Designing a minibinder against a DUF1638 protein

A tryptophan sits in one of the target's helices, part of a site lined with phenylalanines, leucine and isoleucines and bordered by loops. The target is a DUF1638 domain-containing protein from Phascolarctobacterium, possibly a single domain of it, and the binder has 63 residues. All structures and effects on binding described here are computer predictions, not laboratory measurements.

Target: MGKRAIYSCITLQKELENTIKKIGFDGKVTYLNVALHSDPQKMHETLQRIIDENTEAEEIVICVSGCGKATCDLKATTCPIAVPRTMDCIDVLLTGSGIKRPDGAIFITKSWMNFMKNSTIDYAKLVQERGQAEAEIFLKQLYKGFTDFYIIDTGTYDLQEVEAYIMPLVKLLGGTLTRLPGPYKVLEKLVSGKYDDSVIAIPKGGTLSIHEFDGLRPCTIKK

Starting binder: MRRRLILFFRLKNFSREDAEELLFLISHIFRSKNKKNIELRLYYRKSPDGKISYVIIVVTYED

A model of the two together, with the target as the first chain:
């Protein structure tokens, strides 16, 4: 019996869990350290090692859209691999929405909120540690030039909870908060194994060409 | 023109994994600023007694 294995960015966890609940998935799901998204070379090396060291999976599904094309030149050394044809995890969530992704925008999900509220750059924690005035100065500098917040409605969490969390920051920055639909259709393709052109599928022995990403938005994060 | 922002944190009981999560959050913010060639570097050290973590995140980018 062959098993597929999924390796995914943790920021996609809610959507992937919902997809698996809906469709079913017989295999292991492993979540990758989120810091790898800011280090495409390390992401690539980690993914290649996972593939090379594979002894059990008959296919590896990579639910990762690391900026800097971290999946480019991955070699399917032990089994076929499948990845989304997207440039980042936000694009994964927006697949199937038909929406032109806004420029200069911060995208918010419950996963992002959970990371933020447990972090040292959380608004309330900064106020507790530095006082209101210094927290405001820090956040205004960190978010300088930036006023447009979008919460991505994937149907997997309470939008009002997340909106309530982020609204004080949005107000501090004089910004706006708008909902966008995030139907994450590529995750359904990846989980089901019924791939279409939104999925890059590489047979065993193949290499994922950089040209699989031709025509997508350019990556802004350098190695 | 290449720009630089340096963020410094002195934190109690803050692991390298916590610093890597912070790096992710900072990268998410800067990706949103529509800047080119964004590079982030993480410097992490502990005090000699291991109780304090010093975290520096350096962000460089092009307009």
């Amino acid at each position: 019996m062959g098993k597929r294995a999924i390796y995914s960015c943790i920021t996609l966890q809610k959507e992937l869990e919902n997809t698996i609940k809906k469709i079913g998935f017989d295999g292991k799901v492993t979540y990758l350290n989120v810091a790898l998204h800011s280090d495409p070379q390390k992401m690539h090396e980690t993914l290649q090692r996972i593939i090379d060291e594979n002894t059990e999976a008959e296919e590896i599904v990579i639910c990762v859209s690391g900026c800097g094309k971290a999946t480019c030149d991955l070699k399917a050394t032990t089994c076929p691999i499948a990845v989304p044809r997207t440039m980042d995890c936000i694009d994964v969530l927006l697949t199937g929405s038909g929406i032109k992704r806004p420029d200069g925008a911060i995208f918010i999900t419950k996963s992002w909120m959970n990371f933020m509220k447990n972090s040292t750059i959380d608004y309330a924690k900064l106020v507790q540690e530095r006082g209101q005035a210094e927290a405001e100065i820090f956040l205004k500098q960190l978010y300088k030039g930036f006023t447009d917040f979008y919460i991505i409605d994937t149907g997997t969490y309470d939008l009002q909870e997340v909106e309530a969390y982020i609204m004080p920051l949005v107000k501090l920055l004089g910004g706006t908060l708008t909902r966008l639909p995030g139907p994450y259709k590529v995750l359904e393709k990846l989980v089901s194994g019924k791939y279409d052109d939104s999925v890059i599928a590489i047979p065993k022995g193949g290499t994922l060409s950089i040209h699989e990403f031709d025509g997508l938005r350019p990556c802004t994060i350098k190695k | 023109m290449r720009r630089r922002l340096i963020l410094f944190f002195r934190l109690k009981n803050f692991s390298r994994e916590d610093a890597e999560e912070l790096l992710f959050l900072i990268s998410h913010i800067f990706r949103s600023k529509n800047k080119k060639n964004i590079e982030l570097r993480l410097y992490y050290r502990k005090s000699p007694d291991g109780k304090i973590s010093y975290v520096i995140i350096v962000v460089t980018y092009e307009d």

Each mutant carries changes to the parent, meaning the best binder so far, and is compared with it.

1. What happens to binding if we go with E20L, E21R and S32L? Prediction: It gets much weaker, and the starting design remains the parent. In the binder's helix, E20 rests against target A35 and E21 against target F115. S32 hydrogen-bonds to the backbone of target A105 while fitting against I106 and F146. The mutant has no reliable modelled placement, so its new contacts are unknown. Leucine may be too bulky for the serine's space, though losing two negative charges could also matter.

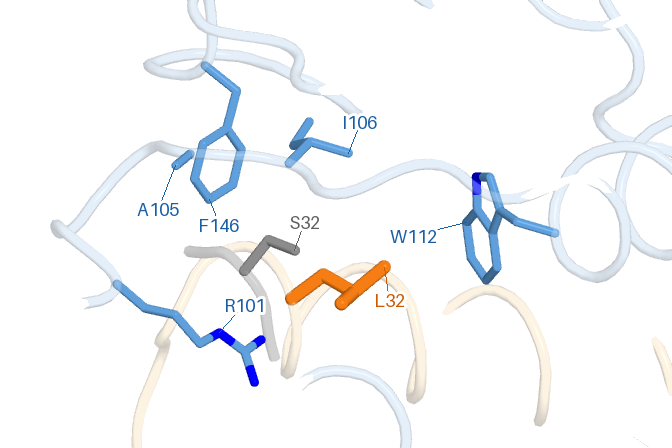
Binder change S32L near target A105, I106 and F146, with the old side chain gray, the new one orange and target residues blue, as in all the close-ups. These views use one predicted model apiece and draw its polar contacts as dashes; only those that persist from model to model count as bonds in the text.

2. True or false: L23A with H28F would boost affinity for the target. Prediction: False; affinity falls sharply, and the pair is dropped. On the binder's helix, L23 only grazes target S38, but H28 lies against the site's tryptophan, W112, and I90, and hydrogen-bonds to the backbone of target F107. Phenylalanine keeps a ring but cannot make that bond. This could explain why the mutant finds no convincing fit, although L23A is not tested alone.

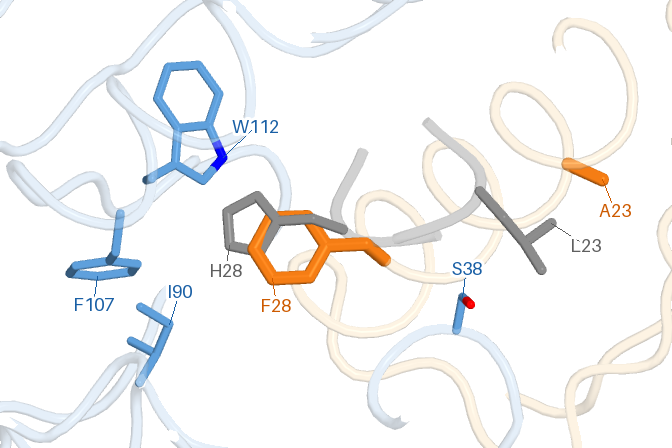
H28F and L23A, with target S38, I90, F107 and W112.

3. Does F9N with L23M reduce binding? Prediction: Yes, greatly, so the parent stays. F9, on the binder's first strand, nestles against target T120, I121 and F138. A small, polar asparagine is a poor substitute on such a greasy patch, making it a likelier cause than the mild change at peripheral helix position 23. The modelled complex is too uncertain to confirm this.

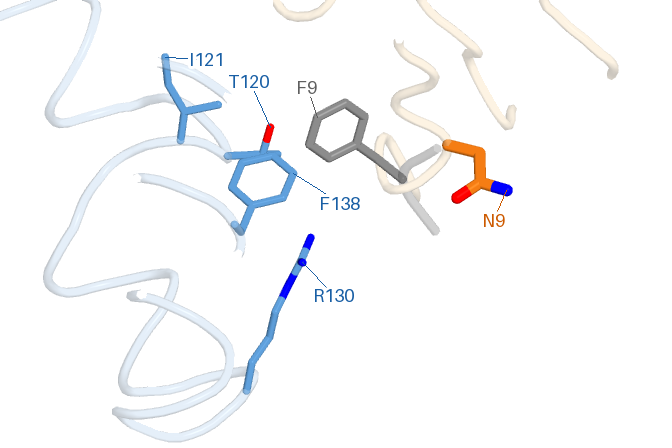
F9N, with target T120, I121 and F138.

4. Does the F8D, R31W mutant bind the target more tightly than the parent? Prediction: No; binding is far weaker, and neither change is kept. Binder F8, in the first strand, hardly reaches target R130, while R31, in the helix, lies along target I221. No dependable arrangement emerges for the mutant. Aspartate favors strands poorly and may unsettle the fold, and a rigid tryptophan may not fit where a flexible arginine does.

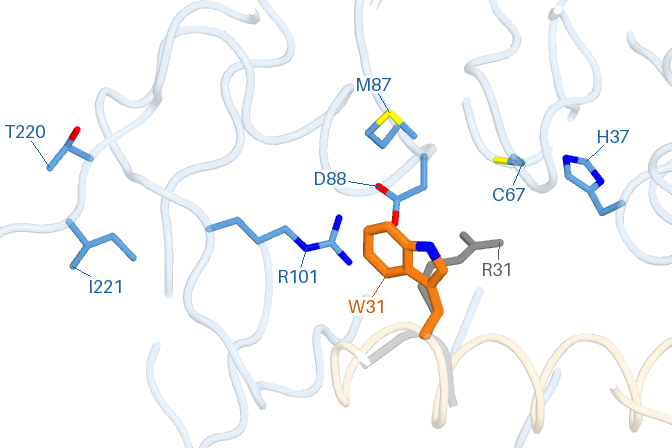
R31W, with target H37, C67, T220 and I221.

5. What happens to binding if we go with L5I and L7F? Prediction: It improves, and this mutant becomes the parent. Both changes are in the binder's first strand. L7 touches target F138, whereas F7 reaches both F138 and L142. I5 gives up the leucine's contact with target Q141. Elsewhere, binder K33 loses touch with target Y143, and binder R2 comes near the like-charged target K222. The larger ring's wider hydrophobic coverage plausibly outweighs these costs, but the two changes are not separated.

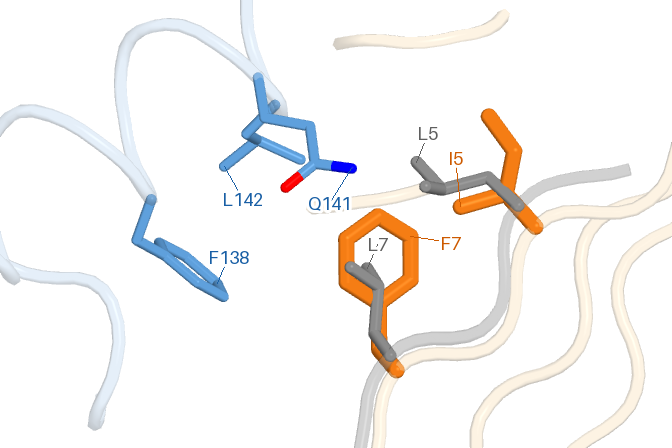
L7F and L5I, with target F138, Q141 and L142.

6. True or false: K35E with I38R would boost affinity. Prediction: False; affinity drops steeply, and the parent is retained. Both sit in a binder loop, where K35 just brushes target T220. I38 makes backbone-to-backbone hydrogen bonds with target T220 and K222, and its side chain leans on T220 and I221. The mutant cannot be placed with confidence. Arginine may suit the hydrophobic I221 poorly, and would bring a positive charge near K222.

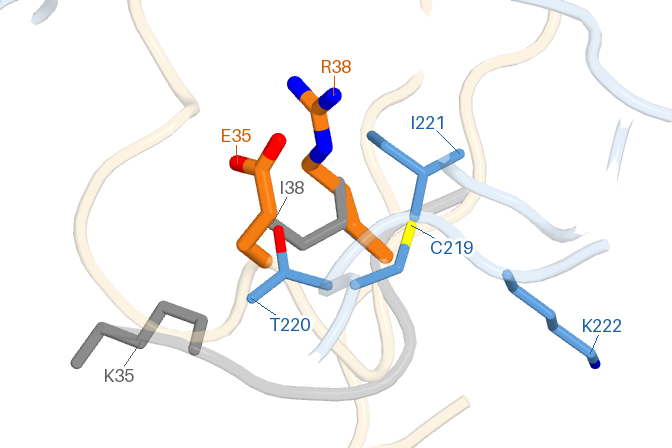
I38R and K35E laid onto the earlier design's pose, with target T220, I221 and K222.

7. Does F7V with F24W reduce binding? Prediction: Yes, by a lot, and both changes are discarded. Valine probably cannot span target F138 and L142 as binder F7 does. F24, on the binder's helix, is surrounded by target T11, V34, H37 and F115, a pocket that tryptophan may overfill. Either could account for the lack of a credible complex.

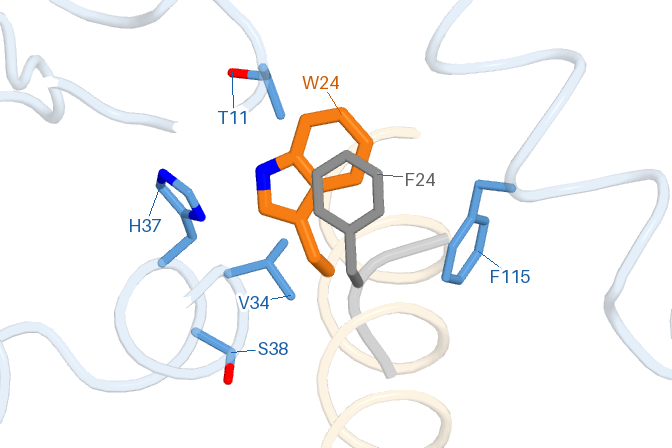
F24W, with target T11, V34, H37 and F115.

8. Does the L11V, L25M mutant bind more tightly than the parent? Prediction: No; it binds much more weakly and is set aside. Binder L11, in the first strand, meets target T120, and L25, in the helix, sits among target W112, F115, M116 and I121. Both replacements stay hydrophobic, yet the mutant's position on the target is unresolved. Shape may matter here, but the contacts do not explain so large a loss.

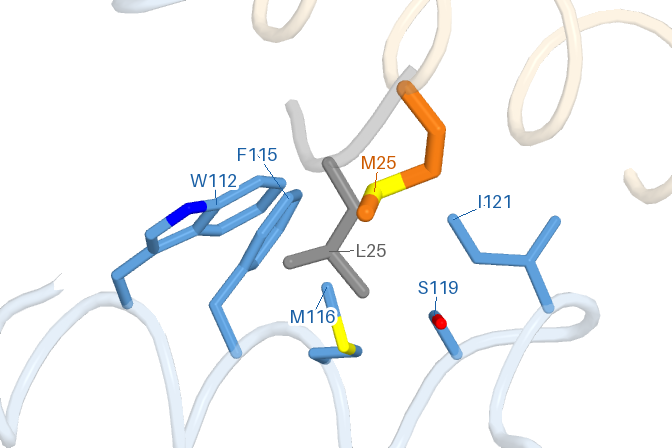
L25M, with target W112, F115, M116 and I121.

9. What happens to binding if we go with L11F and E21D? Prediction: It weakens greatly, leaving the parent in place. Phenylalanine adds bulk where binder L11 meets target T120. Aspartate keeps the charge of binder E21, but offers less carbon chain to lay against target F115 and is less comfortable in a helix. With no trustworthy structure for the mutant, both explanations remain possible.

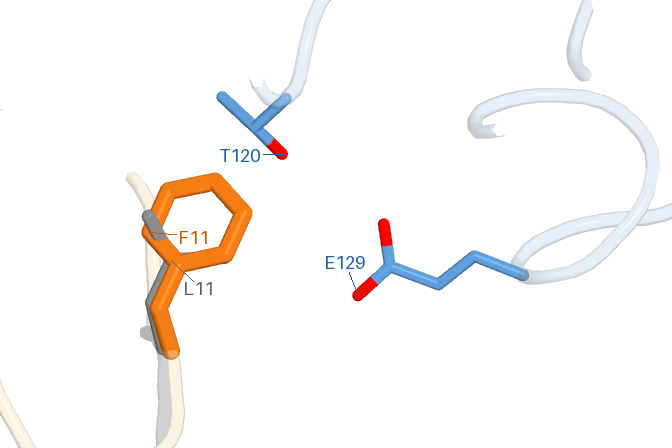
L11F laid onto the earlier design's pose, with target T120 and E129.

10. True or false: F7L, L22A and L40H together would boost affinity. Prediction: False; affinity goes far down, and none is carried forward. F7L removes the ring that reaches target L142, and L22A trims a helix side chain touching target T120 and I121. L40, in the binder's second strand, scarcely meets target I221, though histidine there might disturb the fold. Lost hydrophobic packing is a reasonable guess for why no clear binding mode appears.

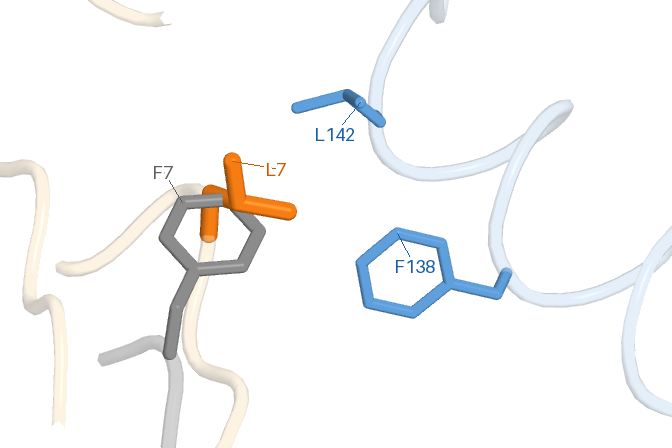
F7L laid onto the earlier design's pose, with target F138 and L142.

11. Does combining K12R, D18E and R31K reduce binding? Prediction: No, it increases it, giving a new parent. Binder positions 12, in the first strand, and 18, in the helix, make no lasting contact with the target before or after. K31 still lies along target I221, but lacks the hydrogen bond that R31 makes to the backbone of target H37 in the previous parent. These contacts do not explain the gain. Glutamate may steady the helix better than aspartate, but that is conjecture.

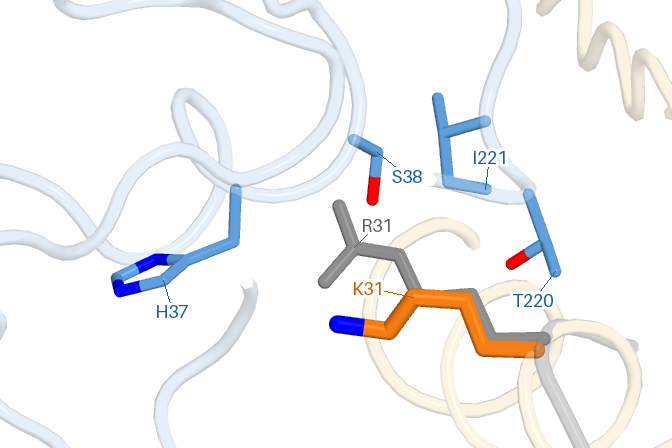
R31K, with target H37, S38, T220 and I221.

12. Does the E20L, F30M, I38W mutant bind more tightly than the parent? Prediction: No; binding is much weaker, so the parent stands. In the binder's helix, E20 touches target A35 and F30 only skims target L142. Tryptophan at loop position 38 might crowd target T220 and I221 and strain the backbone pairing there, though no reliable complex is available to check. E20L also appears in the first mutant, so it too is suspect.

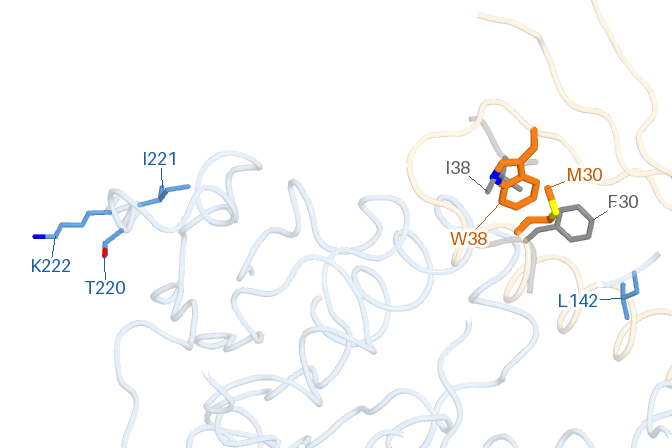
I38W and F30M, with target L142, T220, I221 and K222.

13. What happens to binding if we go with L11H, E21D and N34E? Prediction: It gets far weaker, and the changes are left behind. Histidine puts a polar ring where binder L11 meets target T120, and E21D again shortens the side chain beside target F115. Binder N34, in a loop, lightly touches target D103 and G104, so glutamate could be repelled by D103. The mutant settles into no convincing position, and no single change can be blamed.

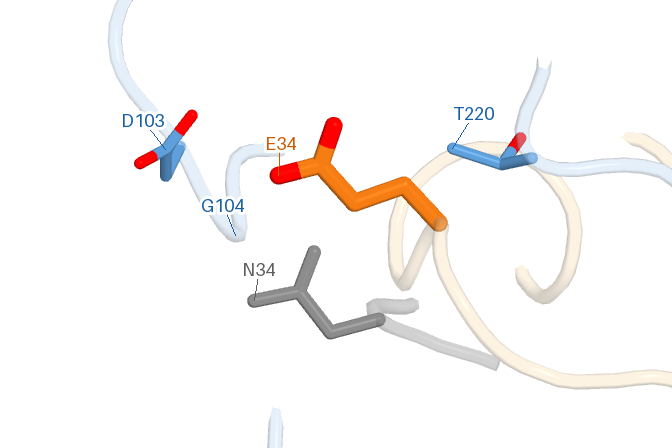
N34E, with target D103, G104 and T220.

14. True or false: S32I with N34K would boost affinity. Prediction: False; affinity falls a long way, and the parent is unchanged. Lysine at binder position 34 might be expected to complement target D103. However, isoleucine at 32 removes the hydrogen bond to target A105 and pushes a branched side chain toward I106 and F146. The mutant's placement is uncertain, but crowding would fit both this result and that of the S32L mutant.

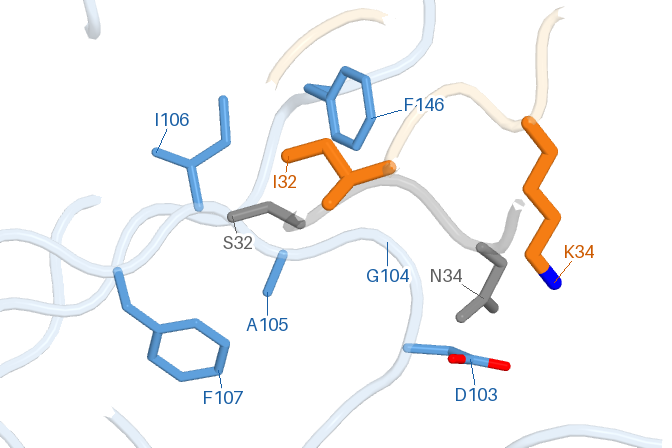
S32I and N34K, with target D103, A105, I106 and F146.

15. Does S32A with I38L reduce binding? Prediction: No, it increases it, and both changes are kept. Binder A32 loses the bond to target A105 and the contact with I106, but still touches F146. This suggests that smallness matters more here than the hydroxyl. Binder L38 keeps the backbone bonds to target T220 and K222, with its side chain now resting only on I221. Binder S27 gains a hydrogen bond to target S38, K31 one to the H37 backbone, and the K35 backbone one to T220. Binder R2 also moves away from target K222. The pair may let the binder seat better, though neither change can be credited alone.

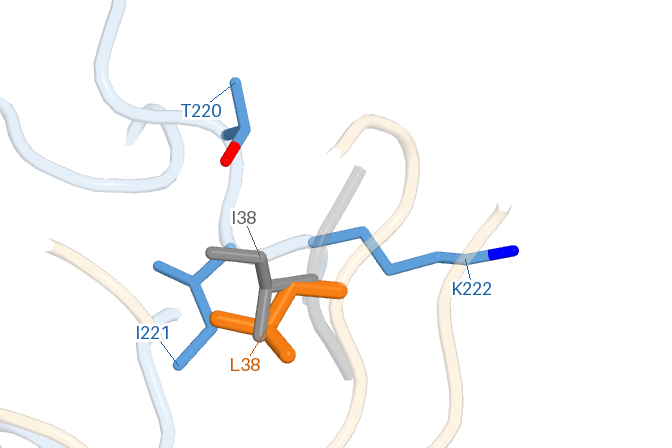
I38L, with target T220, I221 and K222.

This last mutant is the best overall, carrying L5I, L7F, K12R, D18E, R31K, S32A and I38L. It is predicted to bind far better than the starting design, with a confidently modelled interface.

Final binder: MRRRIIFFFRLRNFSREEAEELLFLISHIFKAKNKKNLELRLYYRKSPDGKISYVIIVVTYED

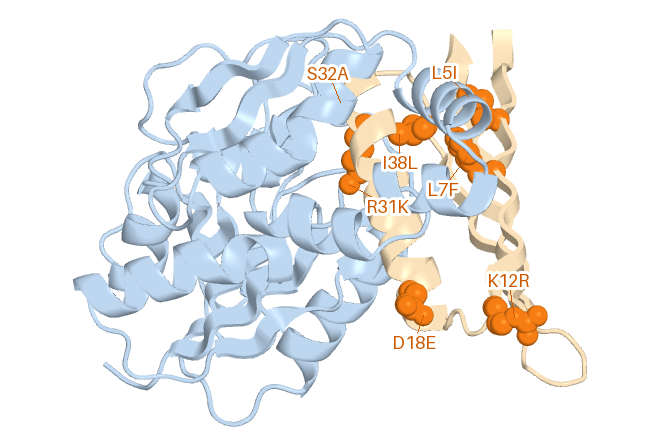
The final complex, with the target pale blue, the binder pale orange and side chains that differ from the start as orange spheres.

What does this target want from a binder? The predictions favor closely fitted hydrophobic side chains supported by hydrogen bonds to the target's backbone, although every mutant combines changes, so single-position preferences are inferences. On the binder's first strand, they favor phenylalanines at 7 and 9 over target F138, and leucine at 11 against target T120. On the helix, they favor F24 in the pocket by target V34 and H37, leucines at 22 and 25 toward target I121 and M116 respectively, and I29 against target L142, Y143 and F146. Binder H28 supplies both a ring against target W112 and a bond to the F107 backbone.

Further along the binder, the models prefer a flexible, positive side chain at 31, a small one at 32 and a medium aliphatic one at 38, where the backbone pairs with target T220 and K222. Binder E39 adds a salt bridge to K222. The predictions argue against bulk at 32, tryptophan at 24, 31 or 38, arginine at 38, shrinking the hydrophobic residues at 7, 9 or 22, and replacing the glutamates at 20 and 21.